Nanobody replacements at a helical surface of a DUF1641 protein

The surface covered by this nanobody is a patch of helices and adjoining loops on a DUF1641 domain-containing protein from Nocardiopsaceae. Phenylalanines give the patch a hydrophobic component, while arginines and glutamates supply charges of both signs.

Target sequence: MSSSSDGSTDGTTPAPDAPDHVKRTAIDLIEAYADRNRQELDEVVPRAADDVEAVTSELKVIAAFLGRRVQQTGVVWKPADSREAVARMVAEMLPPELEFAVSTAWEAHSVGEEEAAERFTRGDPMVYVHMLAAFGAAIGLAVYKRAELLSTLRQVTGLSE

Starting nanobody sequence: QVQLVESGGGSVQAGGSLRLSCAASGSISSLDIMGWFRQAPGKEREGVAALDTELGSTYYADSVKGRFTVSLDNAKNTVYLQMNSLKPEDTALYYCAADRYSRSGSEYSYEWAYWGQGTQVTVSA

Folding the sequences together gives this model.
């Protein structure tokens, strides 16, 4: 957690809330993974690619919310559970070369080798989108029933129907 | 610009060992990642092992962890896959592949840039 220009922050402005289409895309990605629905995933991916940085940021916000919910519910969820669940989801959901890119980067990230993780992405920012969406789905299902997850995420992100 | 030539495939009984080699030639200084894929009859191609050529970091599919080892000989520009404790389910066409790190913009490009022609590994019960 570092500030720009190091060690000091000029008065920071809160990050603006994401546009509705970014929130919708992030939630749809998580739902596709939670439902193990490859067709839905394929339909959402181009929208994520059109806004990859914004979608990545929104997925991080959602993951943070879900992580807090795990802590609040007392559900036992160890780091190894995340590692295994993400690996299983991407193996079921992605084409072989993309699955391999995500799996190699995820494994490196999981053991704290962040430079290697970045290099295993081979510079494709969608690798992180898939990692975060699968992670969000995995921890979301640890807390919520599958049917509840989507409506919960829409409520929390403020996305109106 | 980059050619990858595999060798070392063959037939072996379960429990045996084989070592695959992948000799790289051409503009190889730009390669950042090298690795091995395999494809069994009737199945999708799957990643087996990868190696970062600068950092030396390695990755293995769960199905081969503890049995396979990937390594690089920089002097020979050759990547090896040592396969021990082979099982019938390891039977496949094994491909060497290589790619480079690139900060490309909005693409979901997951295809590796360079591929060998494959070498057959057959493991009998």

Numbering runs sequentially along each chain and follows no antibody scheme. At the start, the binder's CDR1 and CDR2 loops meet target Arg119 and Phe120, with CDR2 extending along the helix from target Phe100 to Glu107. CDR3 gathers around target Arg122 and joins framework residues in covering target Glu97. All structures and binding outcomes here are a model's predictions, and none comes from an experiment. Each step makes a replacement in the best design so far and is judged against that design.

1. S106W, in CDR3, comes out far behind in the prediction. Binder Ser106 has no stable contact with the target, and with tryptophan there the nanobody cannot be placed reliably at all. The large ring may crowd the interface or reshape the loop, but there are no dependable new contacts to explain the result. Serine stays.

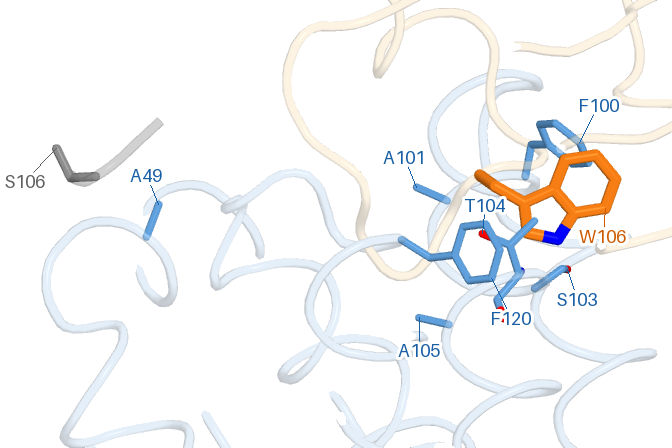
S106W is laid onto the earlier design's pose, with the old side chain in gray, the new one in orange, and target residues including Phe100, Ser103, Thr104 and Phe120 in blue. Only one of the repeated predictions is pictured each time, with dashes for its possible hydrogen bonds; the text counts only contacts that most of the models share.

2. S104D, also in CDR3, leaves the prediction about where it was. Binder Ser104 only grazes target Gly123, and the aspartate finds no lasting partner. A negative charge might seem useful near an arginine-bearing surface, but this one forms no salt bridge, and the replacement is not kept.

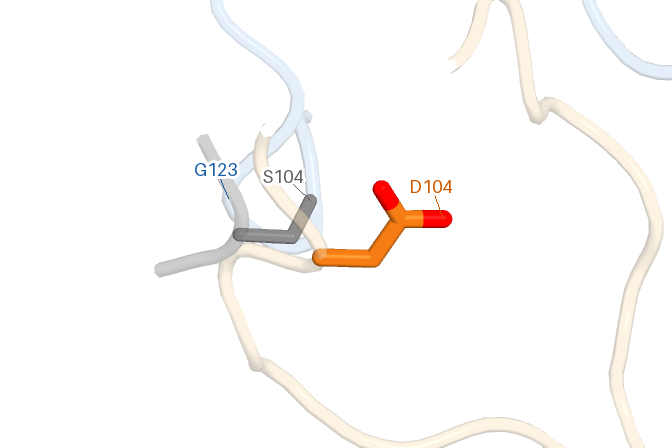
S104D is shown with target Gly123.

3. The calculation disfavors D99P in CDR3. Binder Asp99 lies against target Arg122 and forms a salt bridge with it, whereas proline keeps the touch without the charge. Binder Tyr101 also loses its hydrogen bond to target Glu118, and binder Phe37 and Ser57 part from target Glu97 and Phe120, respectively. Both the missing charge and proline's constrained backbone could contribute, and aspartate is retained.

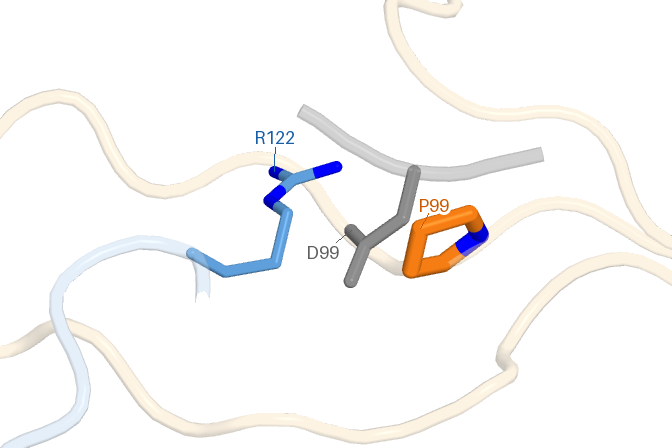
D99P is shown beside target Arg122.

4. D52W, in CDR2, underperforms in silico by a wide margin. Binder Asp52 makes a salt bridge with target Arg119, while tryptophan spreads over target Glu115, Ala116, Arg119 and Phe120. Although binder Tyr59 gains contacts, binder Asp32 and Glu54 no longer rest against the arginine, and binder Leu55 leaves the glutamate. The ring probably costs a useful charge pair and displaces its neighbors, so it is dropped despite its wider reach.

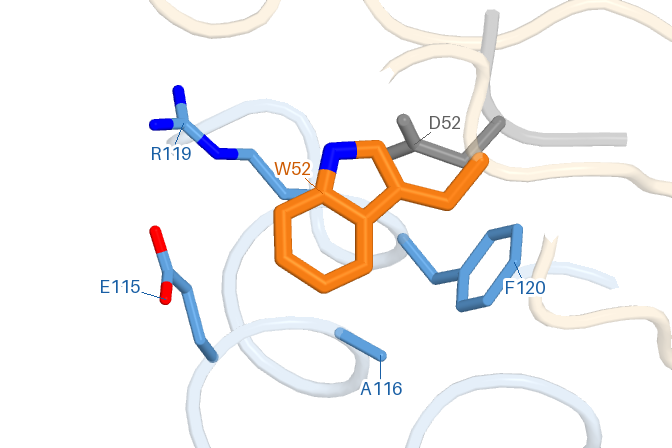
D52W appears with target Glu115, Ala116, Arg119 and Phe120.

5. With D99T, the design falls far behind in the prediction. Threonine, like proline, still touches target Arg122 but cannot form the salt bridge. Binder Tyr101 loses both its hydrogen bond and its packing with target Glu118, and binder Asp32 loses packing with target Arg119. Since two quite different neutral residues fare poorly, proline's rigidity is unlikely to be the whole story. The aspartate, which stays, may help organize this part of CDR3.

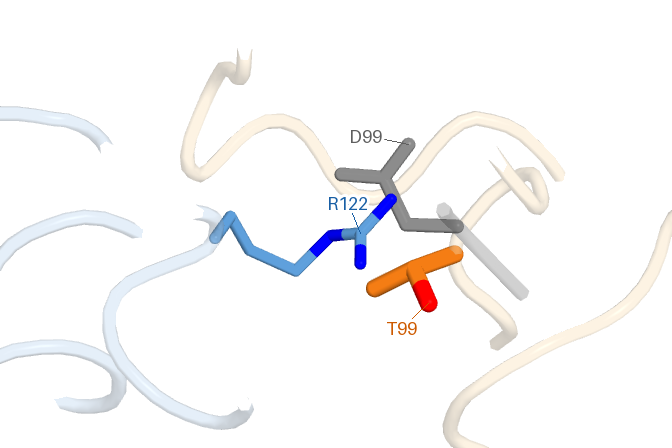
D99T is drawn next to target Arg122.

6. S102T, in CDR3, performs about the same in silico and is not adopted. The backbone of binder Ser102 forms a hydrogen bond with the backbone of target Arg122, whereas threonine only brushes that residue. Losing the bond at no evident cost suggests that it contributes little.

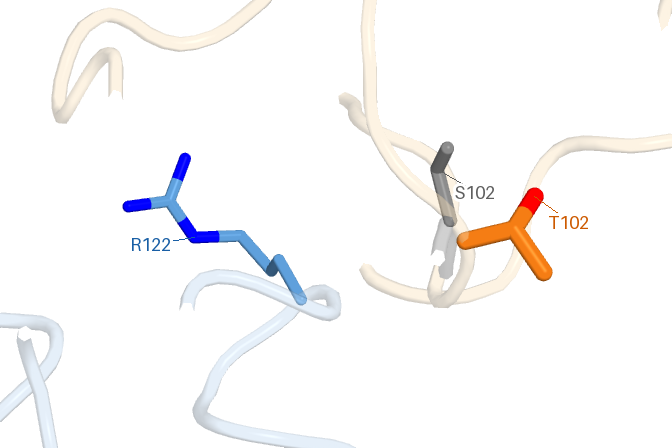
S102T is shown with target Arg122.

7. L55R, in CDR2, is disfavored by the calculation. Binder Leu55 rests across target Glu115, Ala116 and Arg119, but arginine keeps only Glu115, with which it forms a salt bridge. Other contacts shift too: binder Ser57 trades target Phe120 for a hydrogen bond to target Glu113, and binder Tyr59 leaves target Phe100 and Ser103. The new charge pair apparently cannot repay the lost nonpolar packing, so leucine remains.

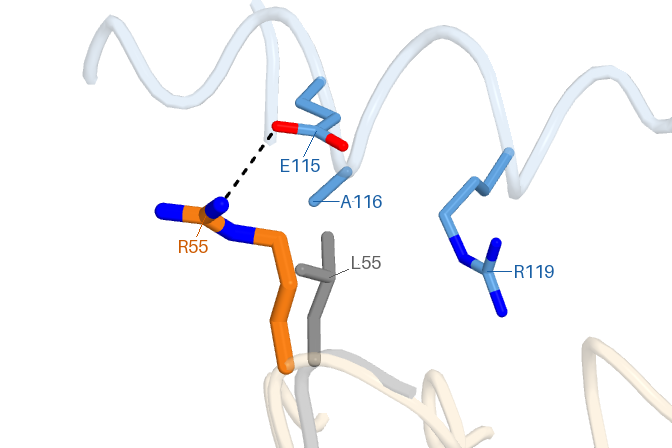
L55R appears with target Glu115, Ala116 and Arg119.

8. The calculation is essentially indifferent to E111S in CDR3. Binder Glu111 makes only glancing contact with target Arg122, while serine forms hydrogen bonds with target Glu97, including through the backbone. Exposed hydrogen bonds often yield little because they replace bonds to water, which may be the case here. The replacement is not carried forward.

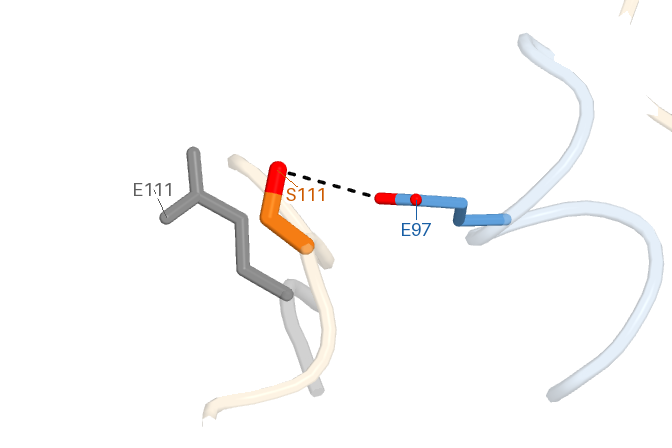
E111S is drawn with target Glu97.

9. I33W, in CDR1, comes out behind in the prediction. Binder Ile33 sits against target Phe120, and tryptophan reaches further to include target Arg119 and Arg122. Binder Tyr108 gains contacts with the nearby target loop, but binder Asp99 loses its packing with Arg122, and binder Ser57 and Phe37 lose theirs with target Phe120 and Glu97. The site seems to suit a compact hydrophobic residue that leaves room for its neighbors, and isoleucine is kept.

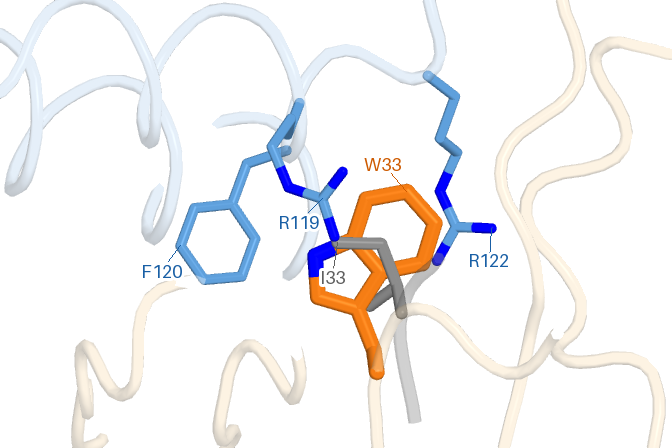
I33W is shown among target Arg119, Phe120 and Arg122.

10. Y59T, in CDR2, underperforms in silico. The ring of binder Tyr59 lies along a target helix, touching Phe100, Ser103, Thr104 and Glu107. Threonine retains only Thr104 from that set and picks up target Phe120, while the hydrogen bond from binder Tyr101 to target Glu118 disappears. A short side chain probably cannot cover the helical turns that tyrosine spans, so tyrosine stays.

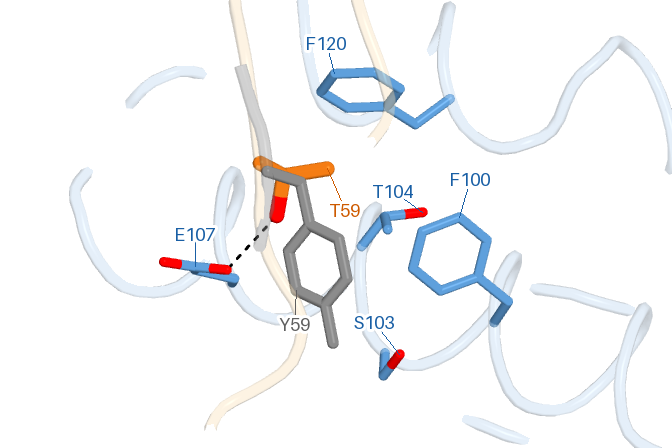
Y59T appears with target Phe100, Ser103, Thr104, Glu107 and Phe120.

11. S102E finishes about level with the best design so far in the prediction. The backbone hydrogen bond to target Arg122 gives way to faint contact with Arg122 and Gly123, and binder Tyr108 gains packing with target Asp124. The glutamate forms no salt bridge despite the nearby arginine, a reminder that opposite charges also need suitable geometry. It is not kept.

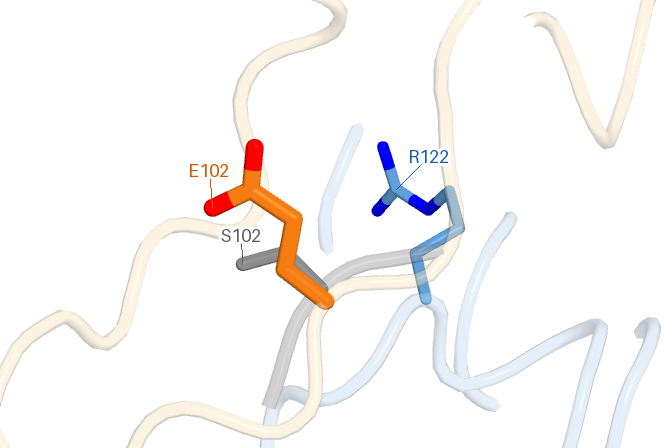
S102E is shown near target Arg122.

12. The calculation disfavors D32K, a charge reversal in CDR1. Binder Asp32 packs and forms a salt bridge with target Arg119, which lysine scarcely reaches. Binder Tyr59 also shifts off target Phe100, and binder Tyr101 loses its hydrogen bond to target Glu118. Turning attraction to the arginine into repulsion is the likely cause, and the starting sequence remains the best design so far.

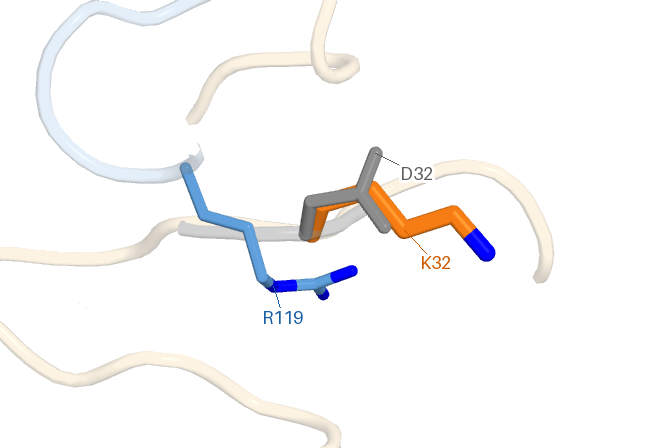
D32K is drawn beside target Arg119.

13. E111K, a charge reversal in CDR3, comes out ahead in the prediction. Where binder Glu111 only skims target Arg122, lysine settles against target Glu97, and neighboring binder Trp112 gains a backbone hydrogen bond to that same glutamate. Serine also removed the negative charge in step 8 without benefit, so the gain probably depends on lysine's length or positive charge, although no salt bridge is modelled. E111K is carried forward.

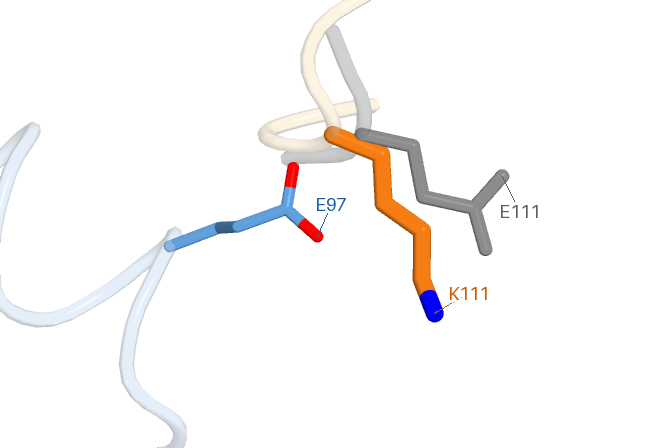
E111K is shown with target Glu97.

14. W112F, at the next CDR3 position, outperforms the E111K design in silico. Binder Trp112 lies against target Glu97, Phe100 and Arg122. Phenylalanine gives up the packing with Glu97 but preserves the backbone hydrogen bond to it, along with the other contacts. Elsewhere, binder Ile33 gains target Arg119 and binder Tyr101 loses target Gly123. The smaller ring may fit more comfortably between the target's phenylalanine and arginine. The best design so far becomes E111K/W112F.

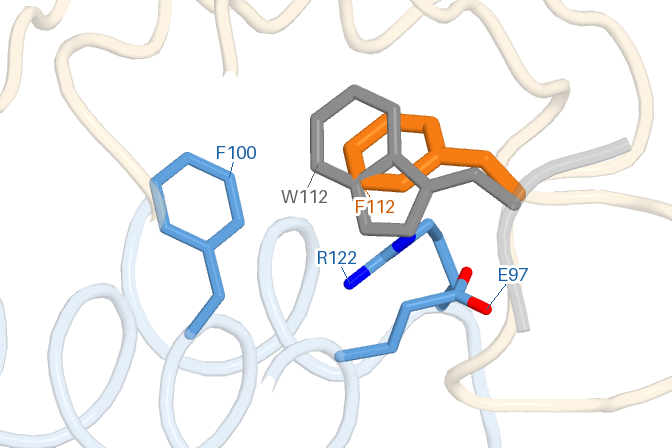
W112F appears with target Glu97, Phe100 and Arg122.

15. M34V, in CDR1, makes no appreciable difference to the prediction for E111K/W112F. Neither methionine nor valine has a persistent target contact, as expected at a position that usually points into the nanobody's core. Binder Asp32 gains packing with target Arg119 without evident benefit, and methionine stays.

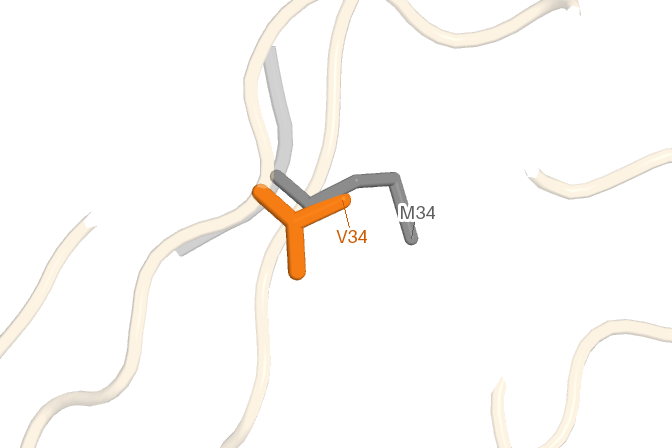
M34V is shown with no target residue close enough to be drawn.

16. S102R is neither favored nor disfavored by the calculation. In the best design so far, binder Ser102 no longer has a consistent target contact, and arginine merely grazes target Arg122 and Gly123. Neutral, acidic and basic replacements have now all made little difference, suggesting that this side chain is peripheral. Serine is retained.

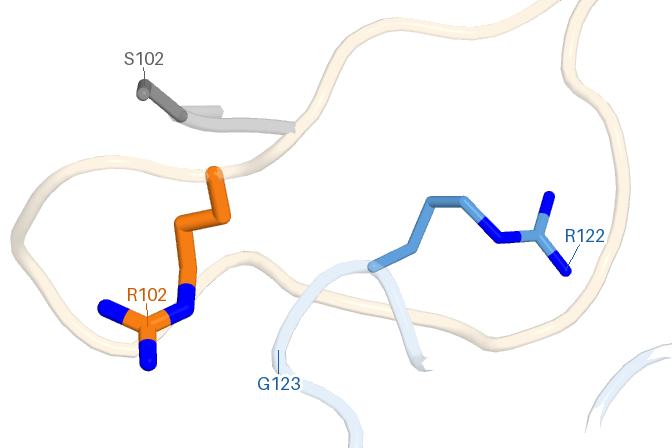
S102R is drawn with target Arg122 and Gly123.

17. E54Q, in CDR2, roughly ties with the best design so far in silico. Binder Glu54 lies against target Arg119 and forms a salt bridge, while the similarly sized glutamine keeps only the packing. This charge appears dispensable, perhaps because binder Asp32 and Asp52 already pair with the same arginine. The replacement is not adopted.

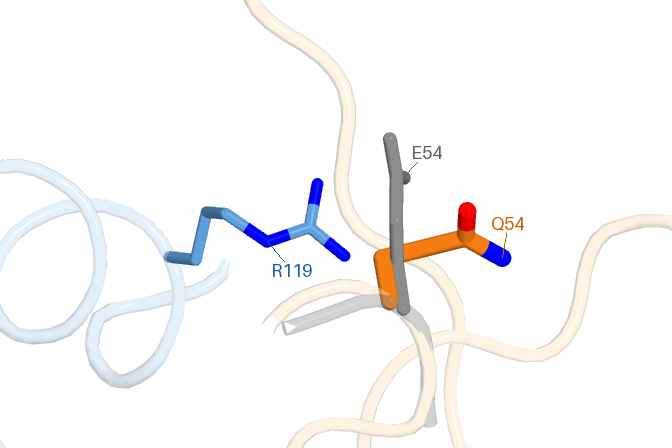
E54Q is shown beside target Arg119.

The best design overall is E111K/W112F. It comes out far ahead of the starting nanobody in the prediction, and its interface is modelled with confidence.

Final sequence: QVQLVESGGGSVQAGGSLRLSCAASGSISSLDIMGWFRQAPGKEREGVAALDTELGSTYYADSVKGRFTVSLDNAKNTVYLQMNSLKPEDTALYYCAADRYSRSGSEYSYKFAYWGQGTQVTVSA

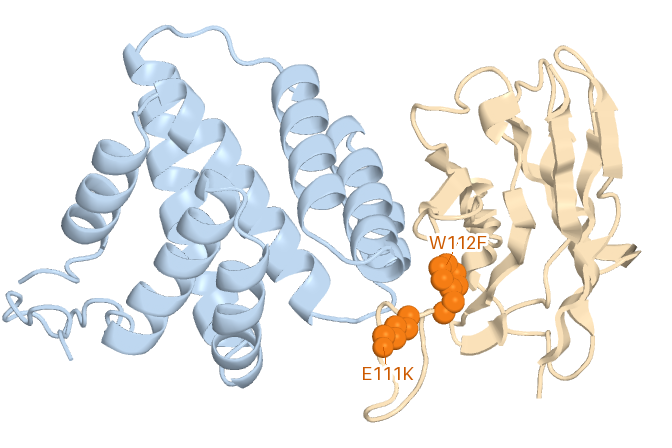
The whole final complex has the target in pale blue and the binder in pale orange, with the E111K/W112F side chains as orange spheres.

Around target Arg119 and Arg122, the predictions favor keeping binder Asp32, Asp52 and Asp99. The first two form salt bridges with Arg119. Asp99 only packs against Arg122 in the final model, so its value may extend beyond charge pairing. Near target Glu97, the calculation prefers lysine at binder position 111, followed by phenylalanine at 112 against target Phe100 and Arg122.

For packing, the predictions favor moderately sized hydrophobic residues, as in binder Ile33 and Leu55, and the long aromatic reach of binder Tyr59 along the helix. Binder Phe37, Tyr101 and Tyr110 also contribute to the modelled interface, though no step tests them. Binder positions 34, 54, 102 and 104 tolerate the replacements tried without improving.

The changes to avoid, by these predictions, are tryptophan at binder positions 33, 52 or 106, positive charge at 32 or 55, a short side chain at 59, and loss of the aspartate at 99. On this surface, a side chain that fits alongside its neighbors appears to matter more than one that simply touches more of the target.